The target is a glycoside hydrolase family 19 catalytic domain-containing protein from Brassica cretica.

Target sequence: MFLFWFLSDSREKKSLQCLRICKEYSSERIFCKGFCYKEEIARGRYCQASSVYPCQPGKNYYGRGPIQITWNENYGAAGKFLGLPLLTDPDMVARNPDVAFKCAMWFWNEKVRPVVDQGFGATTRRINGGECDGGSPTRVQSRVNRYLEFCRQFGISSGTSLSC

Starting binder sequence: NFSFSLDSLFFTKTTKKNLLMFAIEFLIIAKDNEEEEEEDEEEKEEDDEFAAKFLEFIAEQAAELEKQ

Predicted complex (target, then binder):
Amino acid sequence: MFLFWFLSDSREKKSLQCLRICKEYSSERIFCKGFCYKEEIARGRYCQASSVYPCQPGKNYYGRGPIQITWNENYGAAGKFLGLPLLTDPDMVARNPDVAFKCAMWFWNEKVRPVVDQGFGATTRRINGGECDGGSPTRVQSRVNRYLEFCRQFGISSGTSLSC
Amino acid sequence: NFSFSLDSLFFTKTTKKNLLMFAIEFLIIAKDNEEEEEEDEEEKEEDDEFAAKFLEFIAEQAAELEKQ
């Protein structure tokens, strides 16, 4: 299960609602960027048995936010870390841009940060592992190309081990 | 103001590299999550400007954390 999993060939991605995140550059300009809070149309339950983060009555844990947080255990764990009632109110991720981004930061800290020193390819495996090992070489290469361009712009080393 | 800020609970004792990597990877993911629709040169320029400002904001936050 992938926290901000997006299915590269999924028709579900194309039918999700897209919410914009706005950033104010200055008092004279508000700059809105299309970070889509994807919300699955099927709105599946995504409930696993859990003694720590039990599914709540009438609550569904389908993908929400730019990172598509999914499953009761992830909503519960992110909520515990953030100090937010995400297990009991999972819709908060779709309603509140700050909550949506905080869930992305939680996933990074929990799942991606431990492998950052192993190279960009290891991070892709944690984020979109289905594309690795021949799953989608084109998508993997596209991510590498974008990564290299951002590294150049920011003046930081890309490192090695870029693909998966 | 950006709609989120770095929280010490998230990035306590983090490195500048980790924070910049988060920002870069998040921008890559955000681009992948956008629906593919018409994108003209003006919209592309706005995307590039947003990415630069977001990375600059994260770099400023990283520098502030290093003072701690």

Every structure and outcome described here is a computed prediction, and none comes from an experiment.

The first variant combines N1S, at the binder's N-terminus, with E49D, in its third helix. Neither original residue holds a lasting contact with the target. Predicted affinity is essentially unchanged, and the starting design remains the template. The replacements also stay clear of the target, which probably explains the indifference.

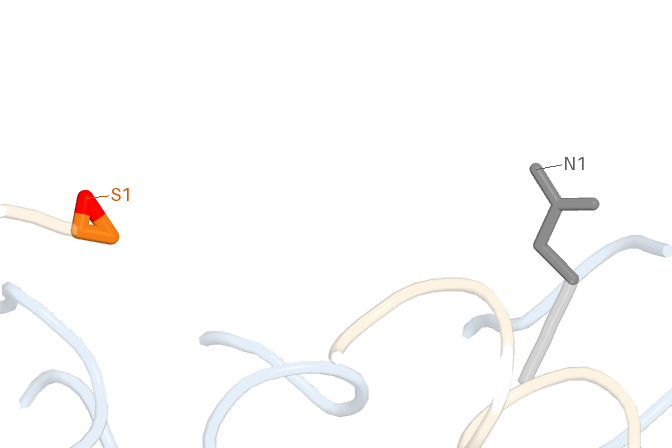
N1S, with the old binder overlaid on the new pose and no target residue near enough to draw; close-ups show old side chains in gray, new ones in orange and target residues in blue. These views use one predicted model apiece and draw its polar contacts as dashes; the text goes by what most predictions agree on, which may be fewer bonds.

E49A and K53R both alter the third helix, where E49 is unengaged and K53 leans on target Y25. The calculation rates this variant level with the template, which stays. The binder repositions and neither new residue finds a steady partner, so the Y25 contact seems dispensable.

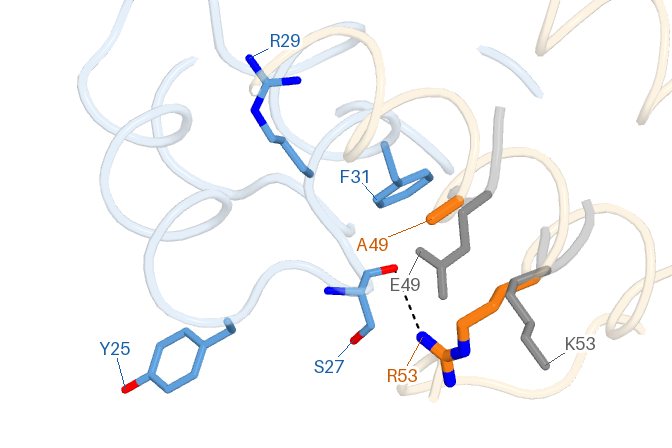
K53R and E49A, with target Y25, S27, R29 and F31.

S3R changes a loop serine that grazes target D98. The modelled interaction is about as strong as before, and the mutation is set aside. Arginine could pair with aspartate, but here it only brushes D98 and target F2. Elsewhere, binder L20 loses touch with target F154.

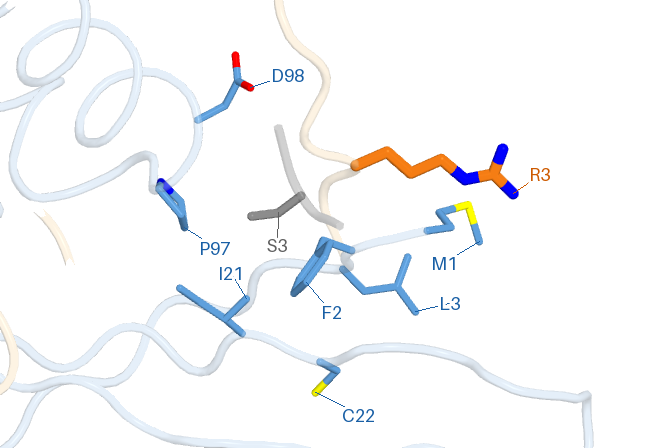
S3R, with target residues including F2 and D98.

L27M replaces a second-helix leucine resting against target F150. Predicted affinity is higher, and this variant becomes the template. Methionine keeps the F150 contact while the binder resettles, bringing its M21 against target V116 and breaking the salt bridge from its D47 to target K33. The flexible, nonpolar chain may suit this arrangement better.

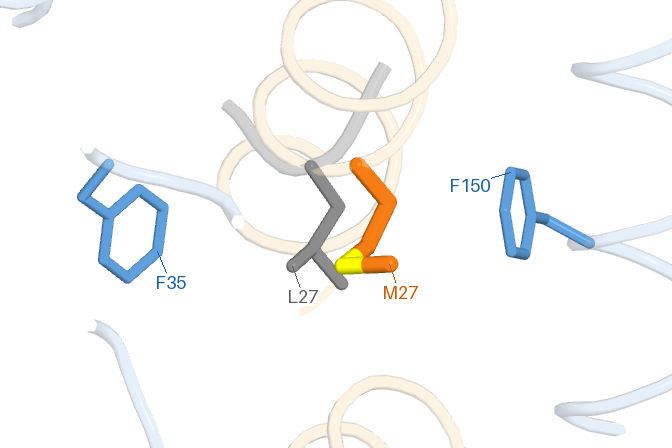
L27M, with target F35 and F150.

I28V shortens a second-helix residue nestled among target F120, R146, Y147 and F150. The variant is inferior by the score and is dropped. No reliable binding arrangement emerges. Valine has just one carbon fewer, which suggests that this largely aromatic pocket needs isoleucine's full reach.

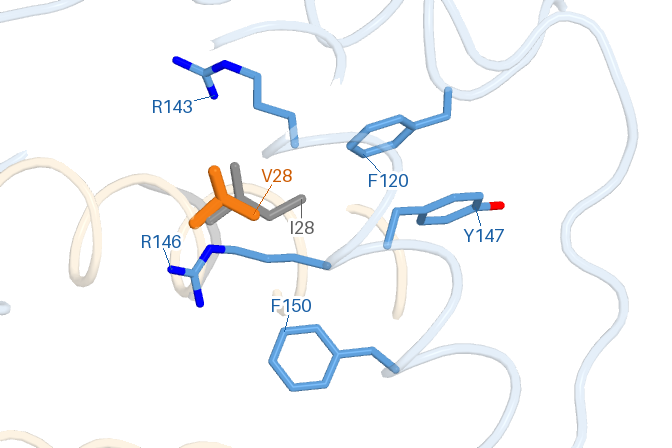
I28V, with target F120, R143, R146, Y147 and F150.

F10V and I58L come together. F10, in the first helix, lies against target M105, and I58, in the third, meets target F154. The calculation strongly disfavors the pair, and the template stands. The binder can no longer be placed with confidence. Losing the broad aromatic ring is a plausible cause, but the altered branching at position 58 could also matter.

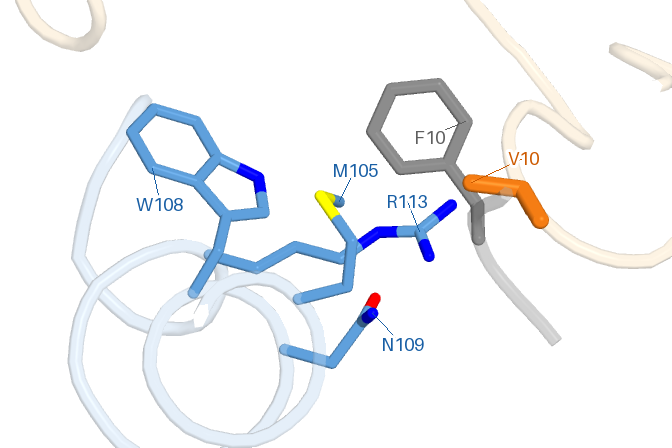
F10V, overlaid on the earlier pose, with target M105, W108, N109 and R113.

M21A and D32E both fall in the second helix. M21 touches target W108, V116 and Y147, while D32 forms salt bridges with target R139, R143 and R146. The modelled interaction gets stronger, and both mutations enter the template. Alanine still reaches W108 and V116, and glutamate pairs with R139 and R143. As the binder moves, its E25 also gains a salt bridge to R143. A smaller residue at 21 may let the helix seat differently, although neither mutation can be credited alone.

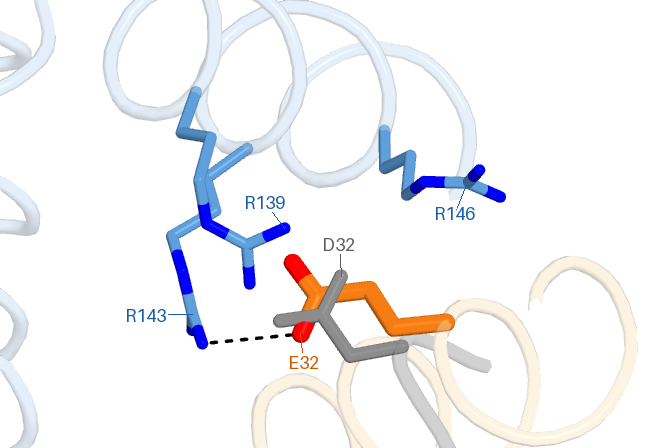
D32E, with target R139, R143 and R146.

M27T puts threonine in place of the methionine beside target F150. Predicted affinity is much lower, so methionine stays. Threonine still touches F150, but the binder shifts and its F10 and F11 lose target W108 and F81, respectively, while other contacts form. A short, polar, β-branched side chain probably covers the ring poorly and is less comfortable in a helix.

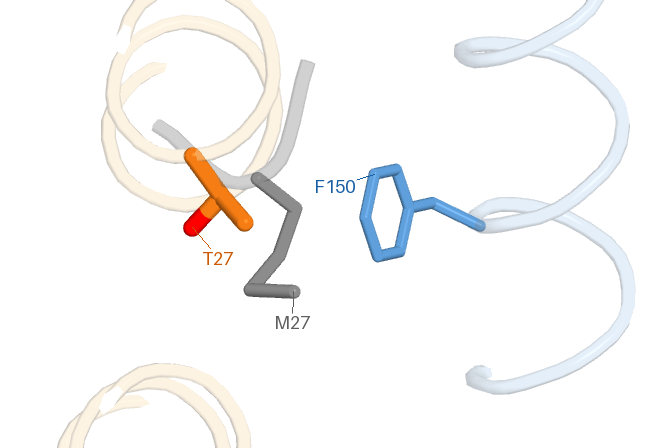
M27T, with target F150.

F10D and F26M remove aromatic rings from the binder. F10 contacts target M105 and W108, and F26 contacts target F31, G34 and F35. This variant is disfavored by the calculation and is not kept. Aspartate finds no stable partner, while methionine moves over to target P66, F101 and A104. A charge likely suits the nonpolar surface at M105 poorly, though the effects of the two mutations cannot be separated.

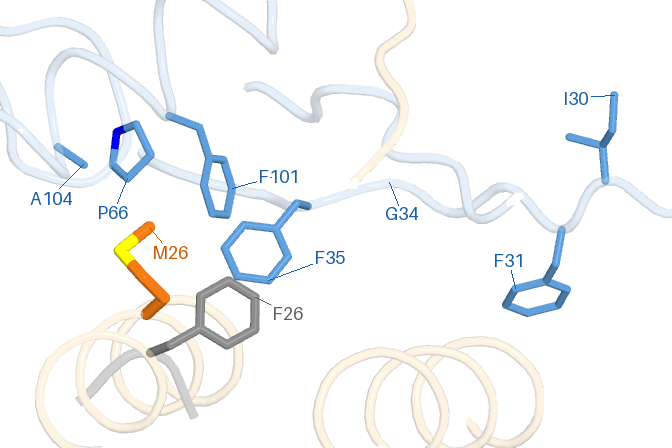
F26M, with target residues including F31, F35, P66, F101 and A104.

M27K and I58P change the residues facing target F150 and F154, respectively. The result is far inferior by the score, and the template is retained. The prediction yields no dependable placement. Either mutation could be responsible, since lysine brings charge to an aromatic patch and proline disrupts a helix's backbone hydrogen bonding.

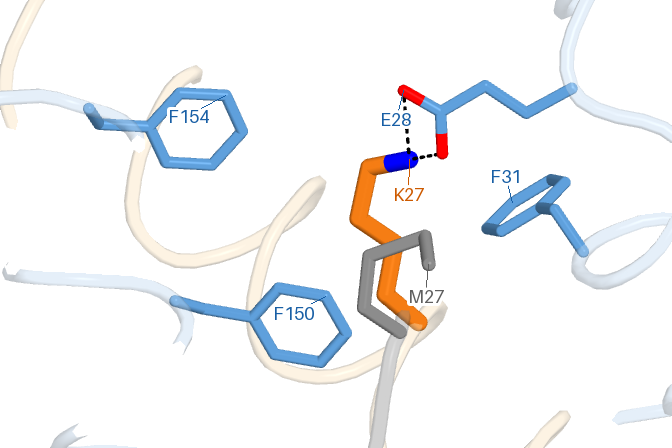
M27K, with target E28, F31, F150 and F154.

L55E alters a third-helix leucine that sits against target F154. The modelled interaction gets much weaker, and leucine is kept. The binder's position becomes uncertain. A carboxylate is costly to strip of water and gains little from a phenylalanine ring, so this site apparently needs a hydrophobic residue.

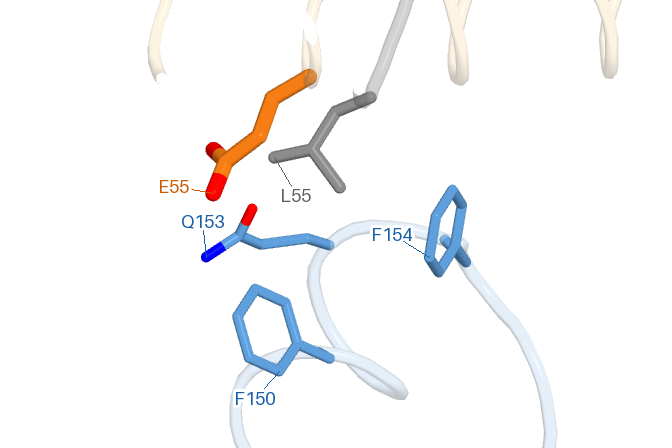
L55E, overlaid on the earlier pose, with target F150, Q153 and F154.

E34A, in the second helix, replaces a residue with no settled target contact, and L55I again changes the leucine at target F154. The calculation favors this variant, which becomes the template. Isoleucine spans target F150, Q153 and F154. In the adjusted pose, binder A34, A30 and K31 all meet target I30, while binder E32 gives up its salt bridge to target R139. Broader nonpolar contact may explain the gain, with each mutation's share unknown.

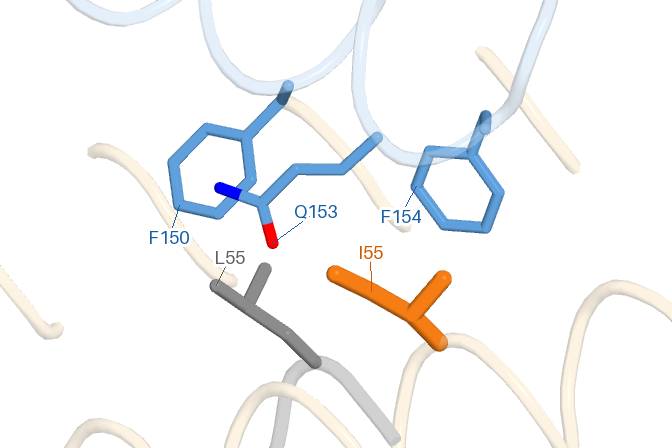
L55I, with target F150, Q153 and F154.

M27L restores the original leucine where methionine touches target F150. This variant is superior by the score and takes over as the template. Leucine now reaches both F150 and F154, although binder E25 loses its hydrogen bond to target T123 as the complex rearranges. Methionine was preferred earlier, so the better fit seems to depend on the mutations adopted since.

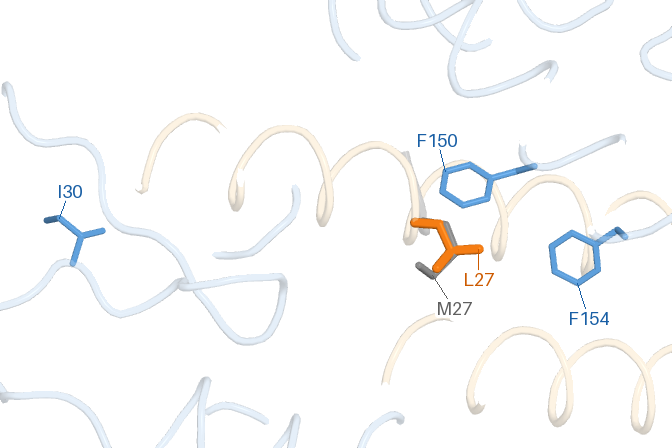
M27L, with target I30, F150 and F154.

T15L changes a loop threonine that only skims target R113. Predicted affinity is lower, and threonine stays. Leucine makes no lasting contact, and binder F11 comes away from target F81 and L82. The slight original contact does not explain the decline; threonine may instead help shape the loop.

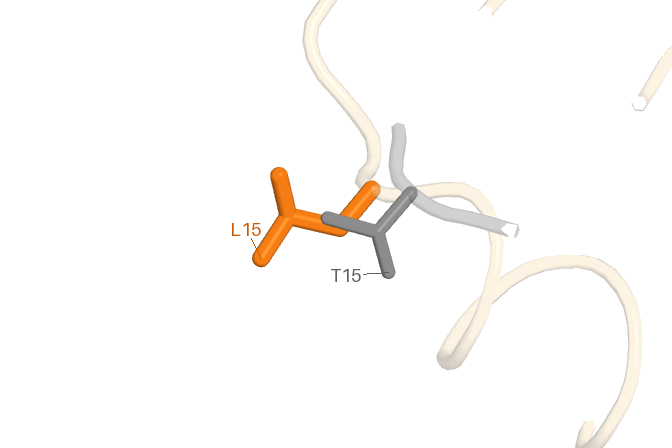
T15L, with no target residue near enough to draw.

F2P alters an N-terminal loop residue that has no regular partner on the target. The calculation shows no clear preference, leaving the template as it is. Proline is likewise unengaged, consistent with a tolerant terminus, though a salt bridge between binder E36 and target K38 disappears.

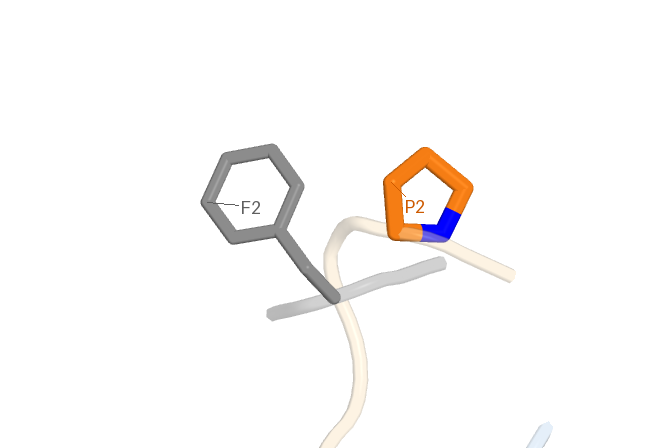
F2P, with the old binder overlaid on the new pose and no target residue near enough to draw.

L20Y and E25D both lie in the second helix. L20 rests on target F154 and I156, while E25 lies along target W108 and I127 and forms a salt bridge with R143. The modelled interaction gets weaker, and neither mutation is adopted. Tyrosine keeps leucine's partners. Aspartate retains W108 and I127 but loses R143, and it hydrogen-bonds to W108 while binder N18 ceases to. The shorter acid may fall short of the arginine, though tyrosine's bulk could contribute too.

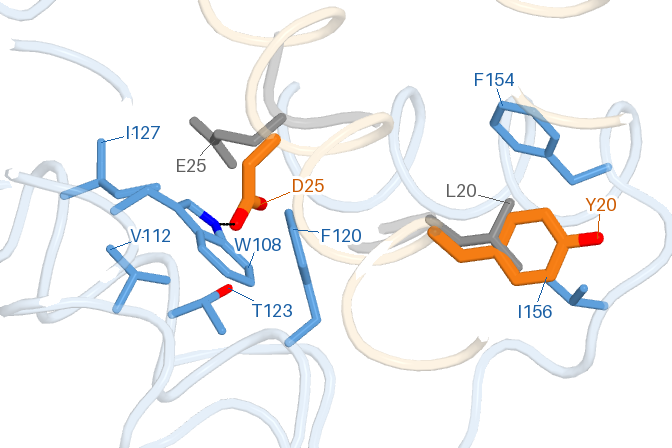
E25D and L20Y, with target residues including W108, I127, F154 and I156.

The best design overall is the template reached with M27L. It differs from the start by M21A, D32E, E34A and L55I, and it is far superior by the score, with a confidently predicted interface.

Final binder sequence: NFSFSLDSLFFTKTTKKNLLAFAIEFLIIAKENAEEEEEDEEEKEEDDEFAAKFIEFIAEQAAELEKQ

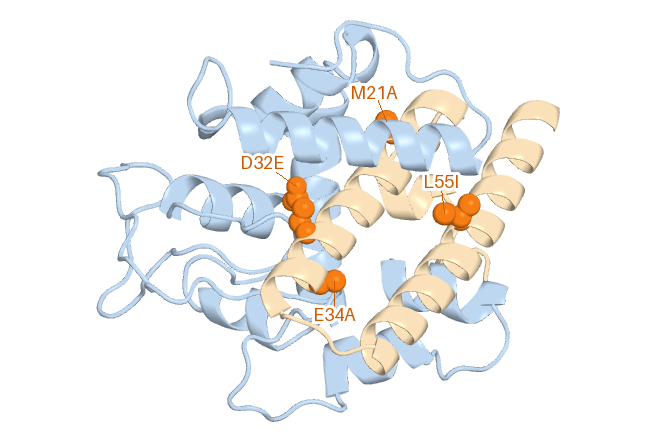
The final complex, with the target in pale blue, the binder in pale orange and side chains that differ from the start as orange spheres.

For this target, the predictions favor well-fitted hydrophobic side chains across two aromatic regions. Around target F120, Y147, F150 and F154, the binder presents L20, I24, L27, I28, I55 and I58. The clearest preferences are isoleucine over valine at 28, leucine or methionine at 27 according to context, and a nonpolar residue at 55. Around target M105 and W108, the final model places binder F10 and F22, with a small alanine at 21 and with F11 extending to target F81 and L82. Keeping the ring at 10 looks prudent, although it was changed only in paired mutations.

Polar contacts border these regions in the model: binder N18 hydrogen-bonds to target W108, and binder K17, E25 and E35 pair with target D117, R143 and R146, respectively. Binder positions 1 to 3, 49 and 53 appear tolerant. The calculations argue against shortening the side chains at 27 and 28, putting charge against the target's phenylalanines, or placing leucine at loop position 15.